# Editing a minibinder against a DUF5677 protein

The target is a DUF5677 domain-containing protein from Pseudomonadota.

Target sequence: MKPLIDLKQDALEIKNINKELNQAIKQHKEDLLDSVQDAPQRVIIRRYLSILHELCRQACACLDAKAYSTLEALSRVIMEQAANMLYISMDGGSNARALLRSSKQLTESNGKAWANYLASQSAANPAAQARQVSGTAMLERIDKRWPDIKRYPGGKGLFSALGWESHYYAFYSPLCDSVHSFSDEMSALVDFSDLYSISEAEAEKSLAYWNKERLRLAVYHYAVAIGLRTEAFSKCCSTLAPDLHEMSSEELLKKINILIMRHDFFDHSRLKEMESGSAKPDEFVINI

Starting binder: MSFSFNDLETFKELFFSGEASPEDKKIFLIKFFLRRYPHLRPFAPIYWRRFKGGVSELLAKFLKKNDPPAFPELKKLLKKVSR

Predicted complex (target, then binder):
């Protein structure tokens, strides 16, 4: 008997996990934030809690619609925002100030670039000047208020600072690479464009399985994203408000890990039999 | 409380511990390379029949064409895990 994936059941499990996590966050959010003494840190953590709630709500809607490309894109964003929230929570406010300054430096740089472009087009633009002046003014206020702000890490550096370097390589980085305009998908489609040179029935069967596998991988990556959100929240609580005794995250992480392990076992078993030639891939059923 | 399951960590542990069979090490290596090409990954279950060497040959032909520097790396690692 081959292992089986039931995406309908997985979706129900993930929705229940999201509901329970959102309830745990709602229950503890104000007490957690009351424990944060640094005002930029408190504001930024509150914002990330809200953004992650919104992203996960929309990801659940994508799951219902079987919008697998959109679900994977949202999952990548959820992983990044979970990482940012955890990093912000790791100290007494230095990381939050670094993020704030980095954001305003980007605003100033974008304002310069836009103003330069418009000048090259002989077009006066008061809005471009105002944006540049606003970015510069914000940087000056930040530097006056908090001297010696450290640099905010990007990409791999962010994940490495969390002890999440393996998650960066296994999950986050591959999903980021999928958005390039001439991506591996386009190259793979071109390489396999002769799929329809076989019987029409066999081609339809292969494409149907391909669509199911795309959905399975989207659900898999979303489960990973929910796992990182859950861990980030749990660690925010234990670091910033250890007396809070947030208890739900451990059980939620266990449920998420079991779901992910089912997918990893399914994928591993299927690849093993495909590599040995002992079974056809479609004997490994994906129910939607 | 940490998110504990990760195929890259599993591969590192099994590769260095000696507990995994050469076959399982090979499958983890294939998973690792497929993970780097997320759009190729869902094609593997439907195109393996076109390559008598299974999914590893599908991956090798893809790399030779689309990521030539990665092909010798795959070949070297496949040799190493078959020992």

All structures and binding effects here are computer predictions, not measurements.

## Helix 2 and the neighbouring contacts

What does E23K do in the binder's second helix? Predicted binding is greatly reduced relative to the parent, the best design so far, which here is the starting binder. E23 packs against target K272, while the lysine candidate has no reliable pose. Placing two positive charges together is a plausible cause.

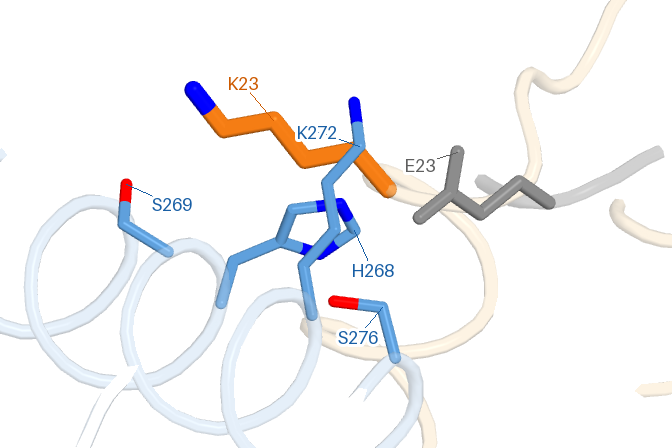
E23K overlaid on the parent's pose near target H268 and K272, with the old side chain gray, the new one orange and target residues blue. These views use one predicted model apiece and draw its polar contacts as dashes; some don't hold up in repeat predictions, and the text doesn't count them.

How do D7T, I27V and P45F fare together? Computed binding goes up, and this candidate becomes the parent. T7 removes a negative charge beside target D264. V27 keeps target H268, L271 and K272 but gives up E275. Where proline touched target Y209 and R270, the larger F45 ring also reaches W210, E213 and M274. Less repulsion and more packing could both help, but no edit is tested alone.

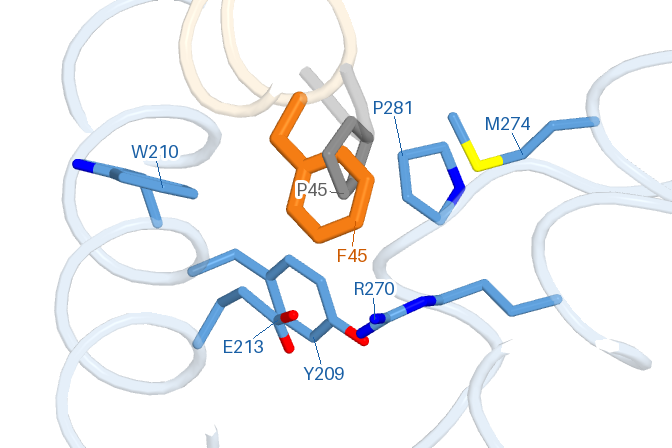
P45F among target Y209, W210, E213, R270 and M274.

## Around the N-terminal loop

What follows from F5L in the binder's opening loop? The result is a large predicted loss. F5 lies against target H167, V224, G227, L228 and I260, whereas leucine reaches only V224 and I260. The smaller side chain probably covers this mostly nonpolar patch less well.

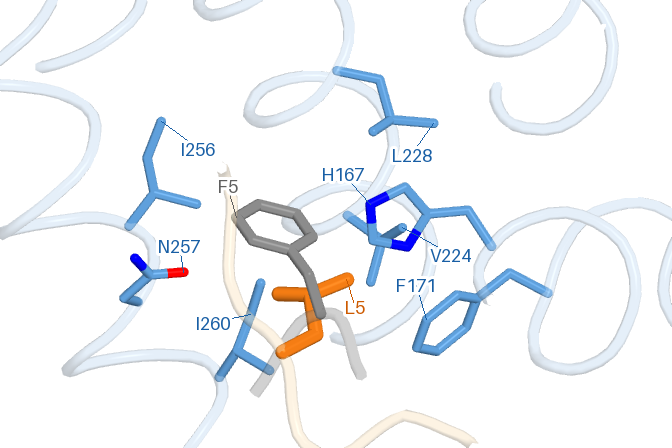
F5L beside target H167, V224, L228 and I260.

What about N6G, K31R and W48Y? Predicted binding is essentially unchanged, so the parent stays. Glycine loses N6's hydrogen bond to target S166. R31 adds salt bridges to target D264 and D267 and a hydrogen bond to H268. Y48 keeps target P281, trades K280 for M274 and hydrogen-bonds to the A279 backbone. Gains and losses may cancel, or each may matter little.

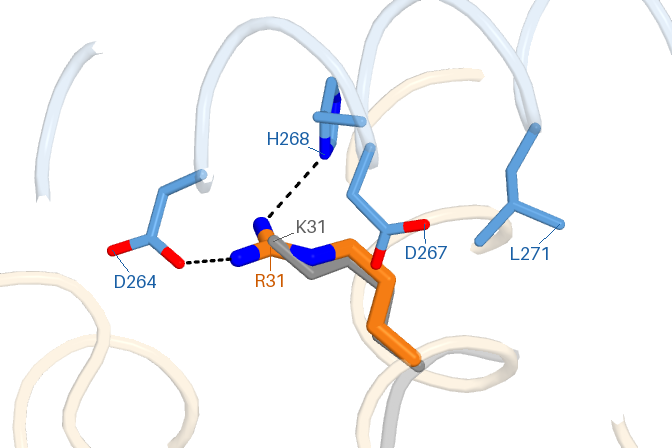
K31R near target D264, D267, H268 and L271.

How does the binder respond to S4E, L8R and E9L? It comes out far behind in the prediction, with no dependable placement on the target. In the parent, S4 only grazes target N257, E9 grazes S166, and L8 has no consistent partner. Such faint contacts do not explain the loss.

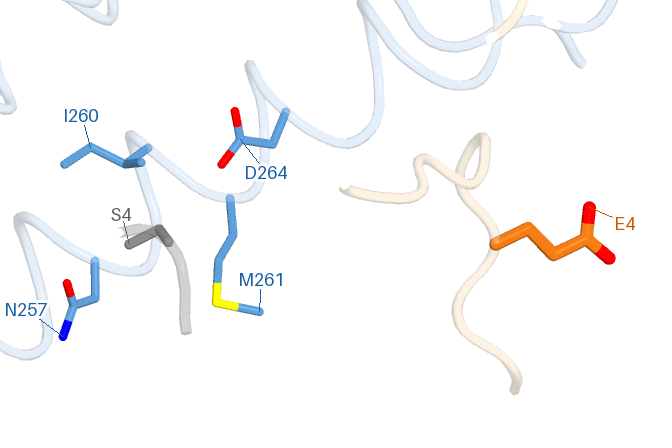
S4E overlaid on the parent's pose near target N257, I260, M261 and D264.

## Helix 3 and its partners on helix 2

What happens with P42L, near the start of binder helix 3? Computed binding goes down sharply. Proline rests on target W210. Leucine touches target E185 and L189 as well, but the pose shifts, and binder N6, F45 and R50 lose their respective contacts with target S166, R270 and Y196. Proline's compact, rigid ring may help seat the helix.

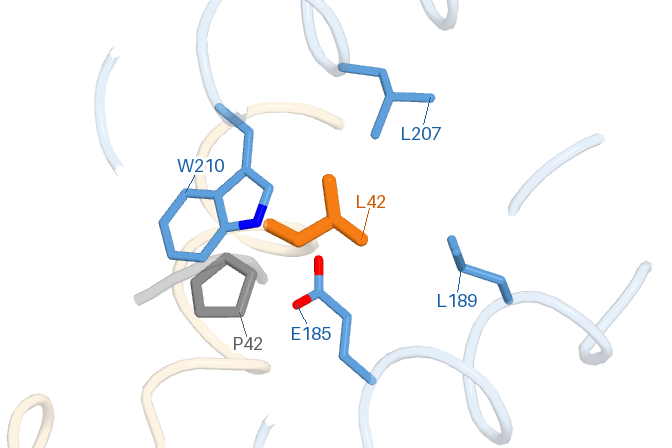
P42L beside target E185, L189 and W210.

Where do F28T, K31R and R41S leave the design? Predicted binding is much reduced, and the pose is uncertain. In the parent, F28 packs against target H268, and K31 against H268 and L271. R41 touches target W210 and forms salt bridges with E213 and D267, despite the nearby positive R216 and R270. Since K31R was tolerated in an earlier combination, losing the ring at 28 or the charge at 41 seems the likelier cause.

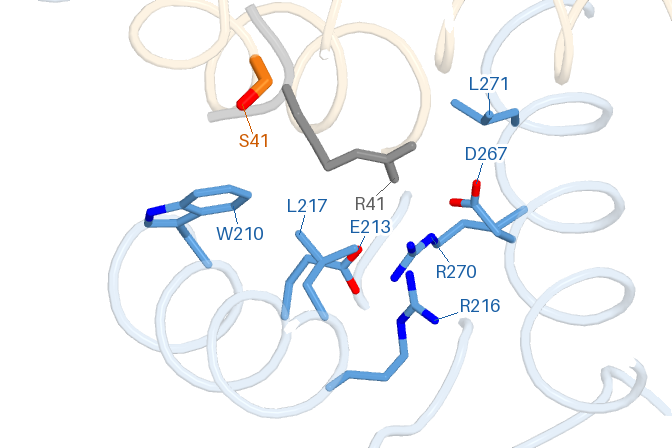
R41S overlaid on the parent's pose near target W210, E213, R216, D267 and R270.

What is the effect of combining F5Y, E9F and R35E? A large predicted loss follows, without a trustworthy pose. Tyrosine adds a hydroxyl at the mostly nonpolar patch under F5, and F9 replaces a residue that only brushed target S166. Glutamate cannot donate the hydrogen bonds that R35 can offer target Y220 and the A170 backbone. Any of these edits could contribute.

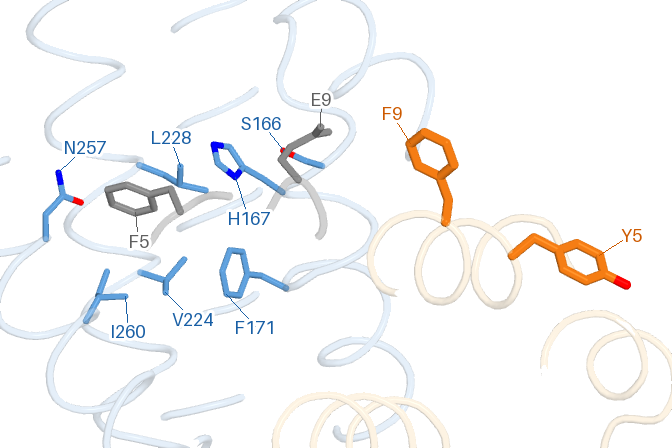
F5Y and E9F overlaid on the parent's pose near target S166, H167, V224, L228 and I260.

And F43Y alone, in binder helix 3? Computed binding falls steeply, and no convincing complex emerges. F43 sits against target A188, L189 and F192, all nonpolar. Tyrosine differs by just a hydroxyl, which suggests that this site lacks either room or a hydrogen-bond partner for it.

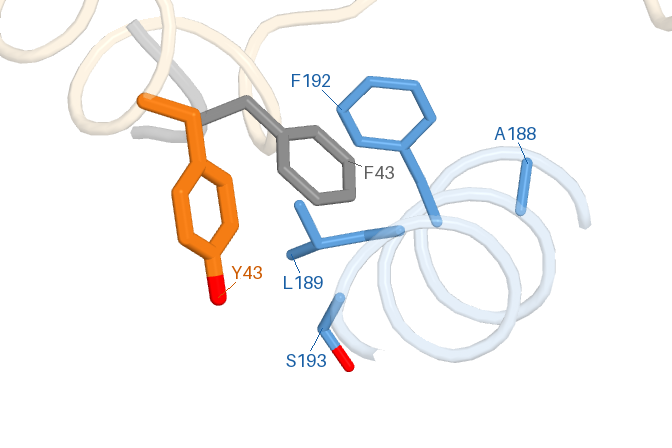
F43Y overlaid on the parent's pose beside target A188, L189 and F192.

How do E23D, D24Y and F43I compare with the parent? They come out far behind in the prediction, again with no settled pose. D23 shortens the acid beside target K272. Y24 replaces an aspartate that hydrogen-bonds to target H268 and forms a salt bridge with K272. I43 swaps a flat ring for a smaller, branched group at the target's A188, L189 and F192 patch. Their effects cannot be separated.

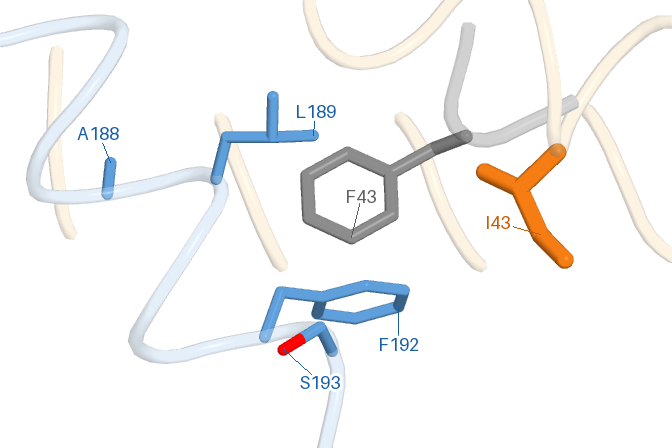
F43I overlaid on the parent's pose beside target A188, L189 and F192.

What does E23T do by itself? Predicted binding is heavily reduced, and the binder finds no reliable position. Threonine is neutral, so repulsion from target K272 cannot account for every loss at this position. Glutamate's charge, reach or preference for helices may matter, although its one packing contact hardly explains so large an effect.

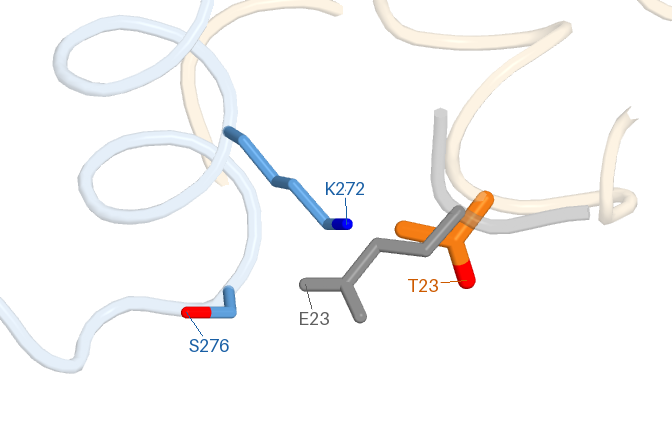
E23T near target K272 and S276.

## Along the target surface from H268 to D282

What comes of V27Q, A44Y and F45W? Computed binding drops a long way, leaving the pose unresolved. Q27 puts a polar group where valine met target H268, L271 and K272. Y44 is far larger than the alanine that skimmed target M274, and W45 enlarges a ring already lying among target Y209, W210, E213, R270 and M274. Crowding is possible, but no single edit can be blamed.

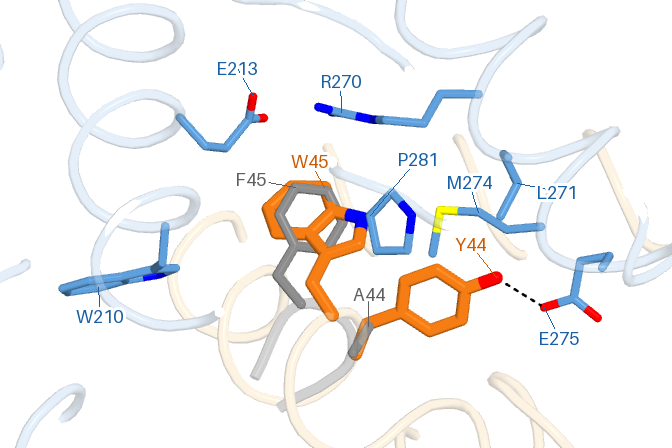
F45W and A44Y overlaid on the parent's pose near target W210, E213, R270 and M274.

What do A44L, W48Y and V55P bring? They give a predicted gain, and all three pass into the new parent. L44 packs against target M274, which alanine scarcely reached. Y48 keeps target K280 and P281 and adds a hydrogen bond to D282. In binder helix 4, P55 gives up valine's backbone hydrogen bond to target E275 but rests on L271, M274 and E275. Fuller packing around M274 may help, though the credit belongs to the set.

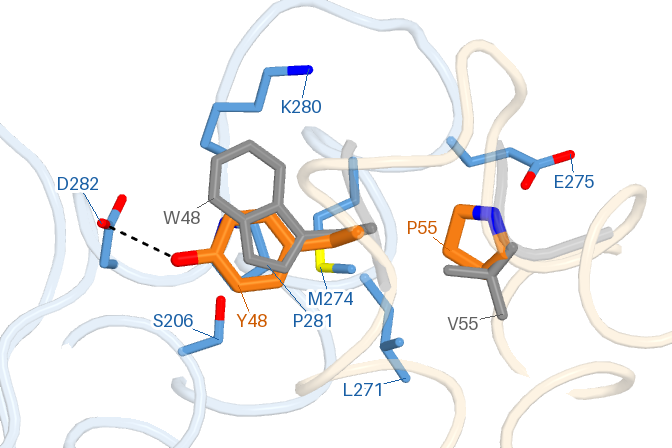
W48Y and V55P near target L271, M274, E275, K280, P281 and D282.

How does a candidate with V27W, F43L and R49W perform? Predicted binding is greatly reduced. W27 adds target E275 to valine's contacts, but binder D24 loses its bonds to target H268 and K272. L43 touches target F192 in place of A188. W49 packs against target K205, P281 and D282, removing both arginine's like-charge encounter with K205 and its salt bridge to D282. The new packing may not make up for the lost polar bonds or the missing ring at 43.

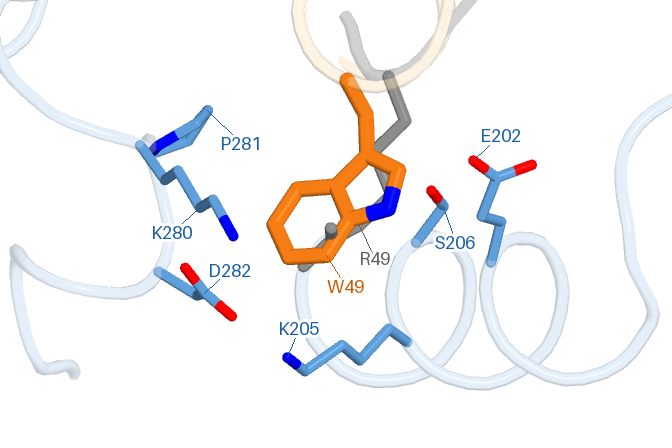
R49W near target K205, P281 and D282.

What changes with S56R in binder helix 4? Computed binding goes down, though less than in the earlier losses. Arginine keeps the backbone hydrogen bond to target E275 and replaces serine's side-chain hydrogen bond with a salt bridge. Binder K26 loses its own salt bridge to E275, so the two positive residues may be competing for one partner.

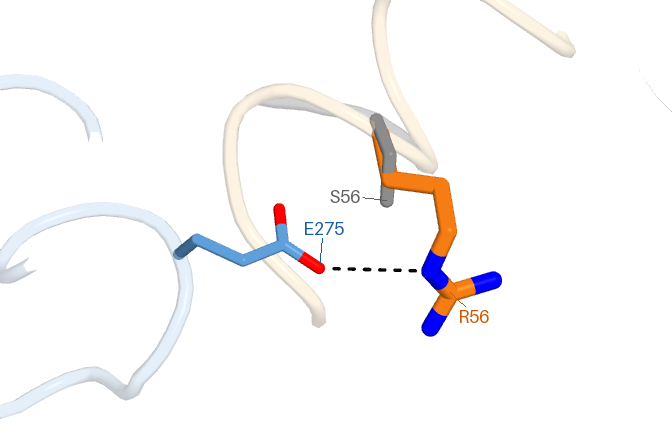
S56R beside target E275.

## The loop before helix 2

What does S21E do in this binder loop? Predicted binding is improved, and the edit is kept. Neither serine nor glutamate makes lasting contact with the target. Elsewhere, binder F5 regains contact with target I260, and K31 gains a hydrogen bond to H268. The effect may be indirect, through the binder's shape or charge, and the contacts do not settle it.

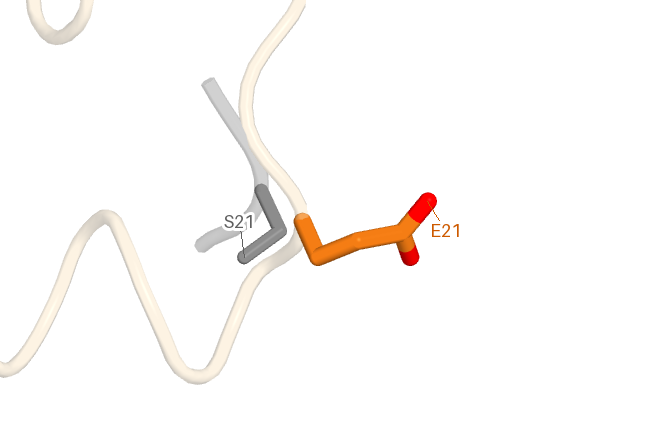
S21E, with no target residue close enough to be drawn.

## What this target wants from a binder

The best design carries D7T, S21E, I27V, A44L, P45F, W48Y and V55P, and comes out far ahead of the starting binder in the prediction.

Final binder: MSFSFNTLETFKELFFSGEAEPEDKKVFLIKFFLRRYPHLRPFLFIYYRRFKGGPSELLAKFLKKNDPPAFPELKKLLKKVSR

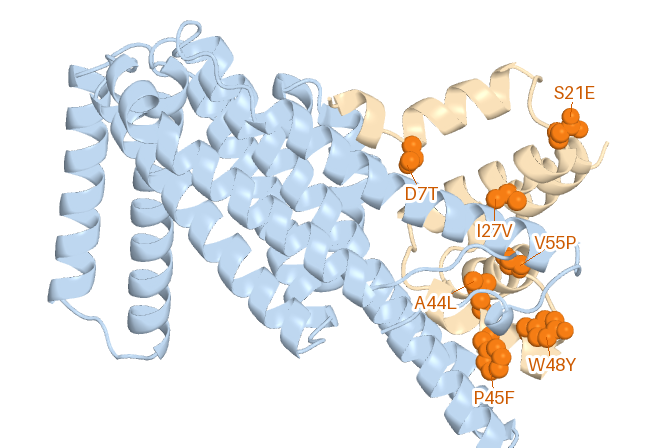
The whole final complex, with the target pale blue, the binder pale orange and side chains that differ from the start shown as orange spheres.

The predictions favor closely fitted nonpolar side chains on the binder: F43 against target A188, L189 and F192, P42 against W210, and F5 by I260. With support only from combined edits, they also favor V27 by target L271, L44 and P55 around M274, and rings at 45 and 48, both touching target P281 in the final model.

Among polar residues, they favor glutamate at binder positions 21 and 23, and serine at 56, sharing target E275 with binder K26. D24, bonded to target H268 and K272, and R41, paired with D267, also look worth keeping, though neither is edited alone.

The predictions argue against leucine at 5 or 42, a hydroxyl on the ring at 43, lysine or threonine at 23, and arginine at 56. They also caution against adding a contact at the expense of existing ones.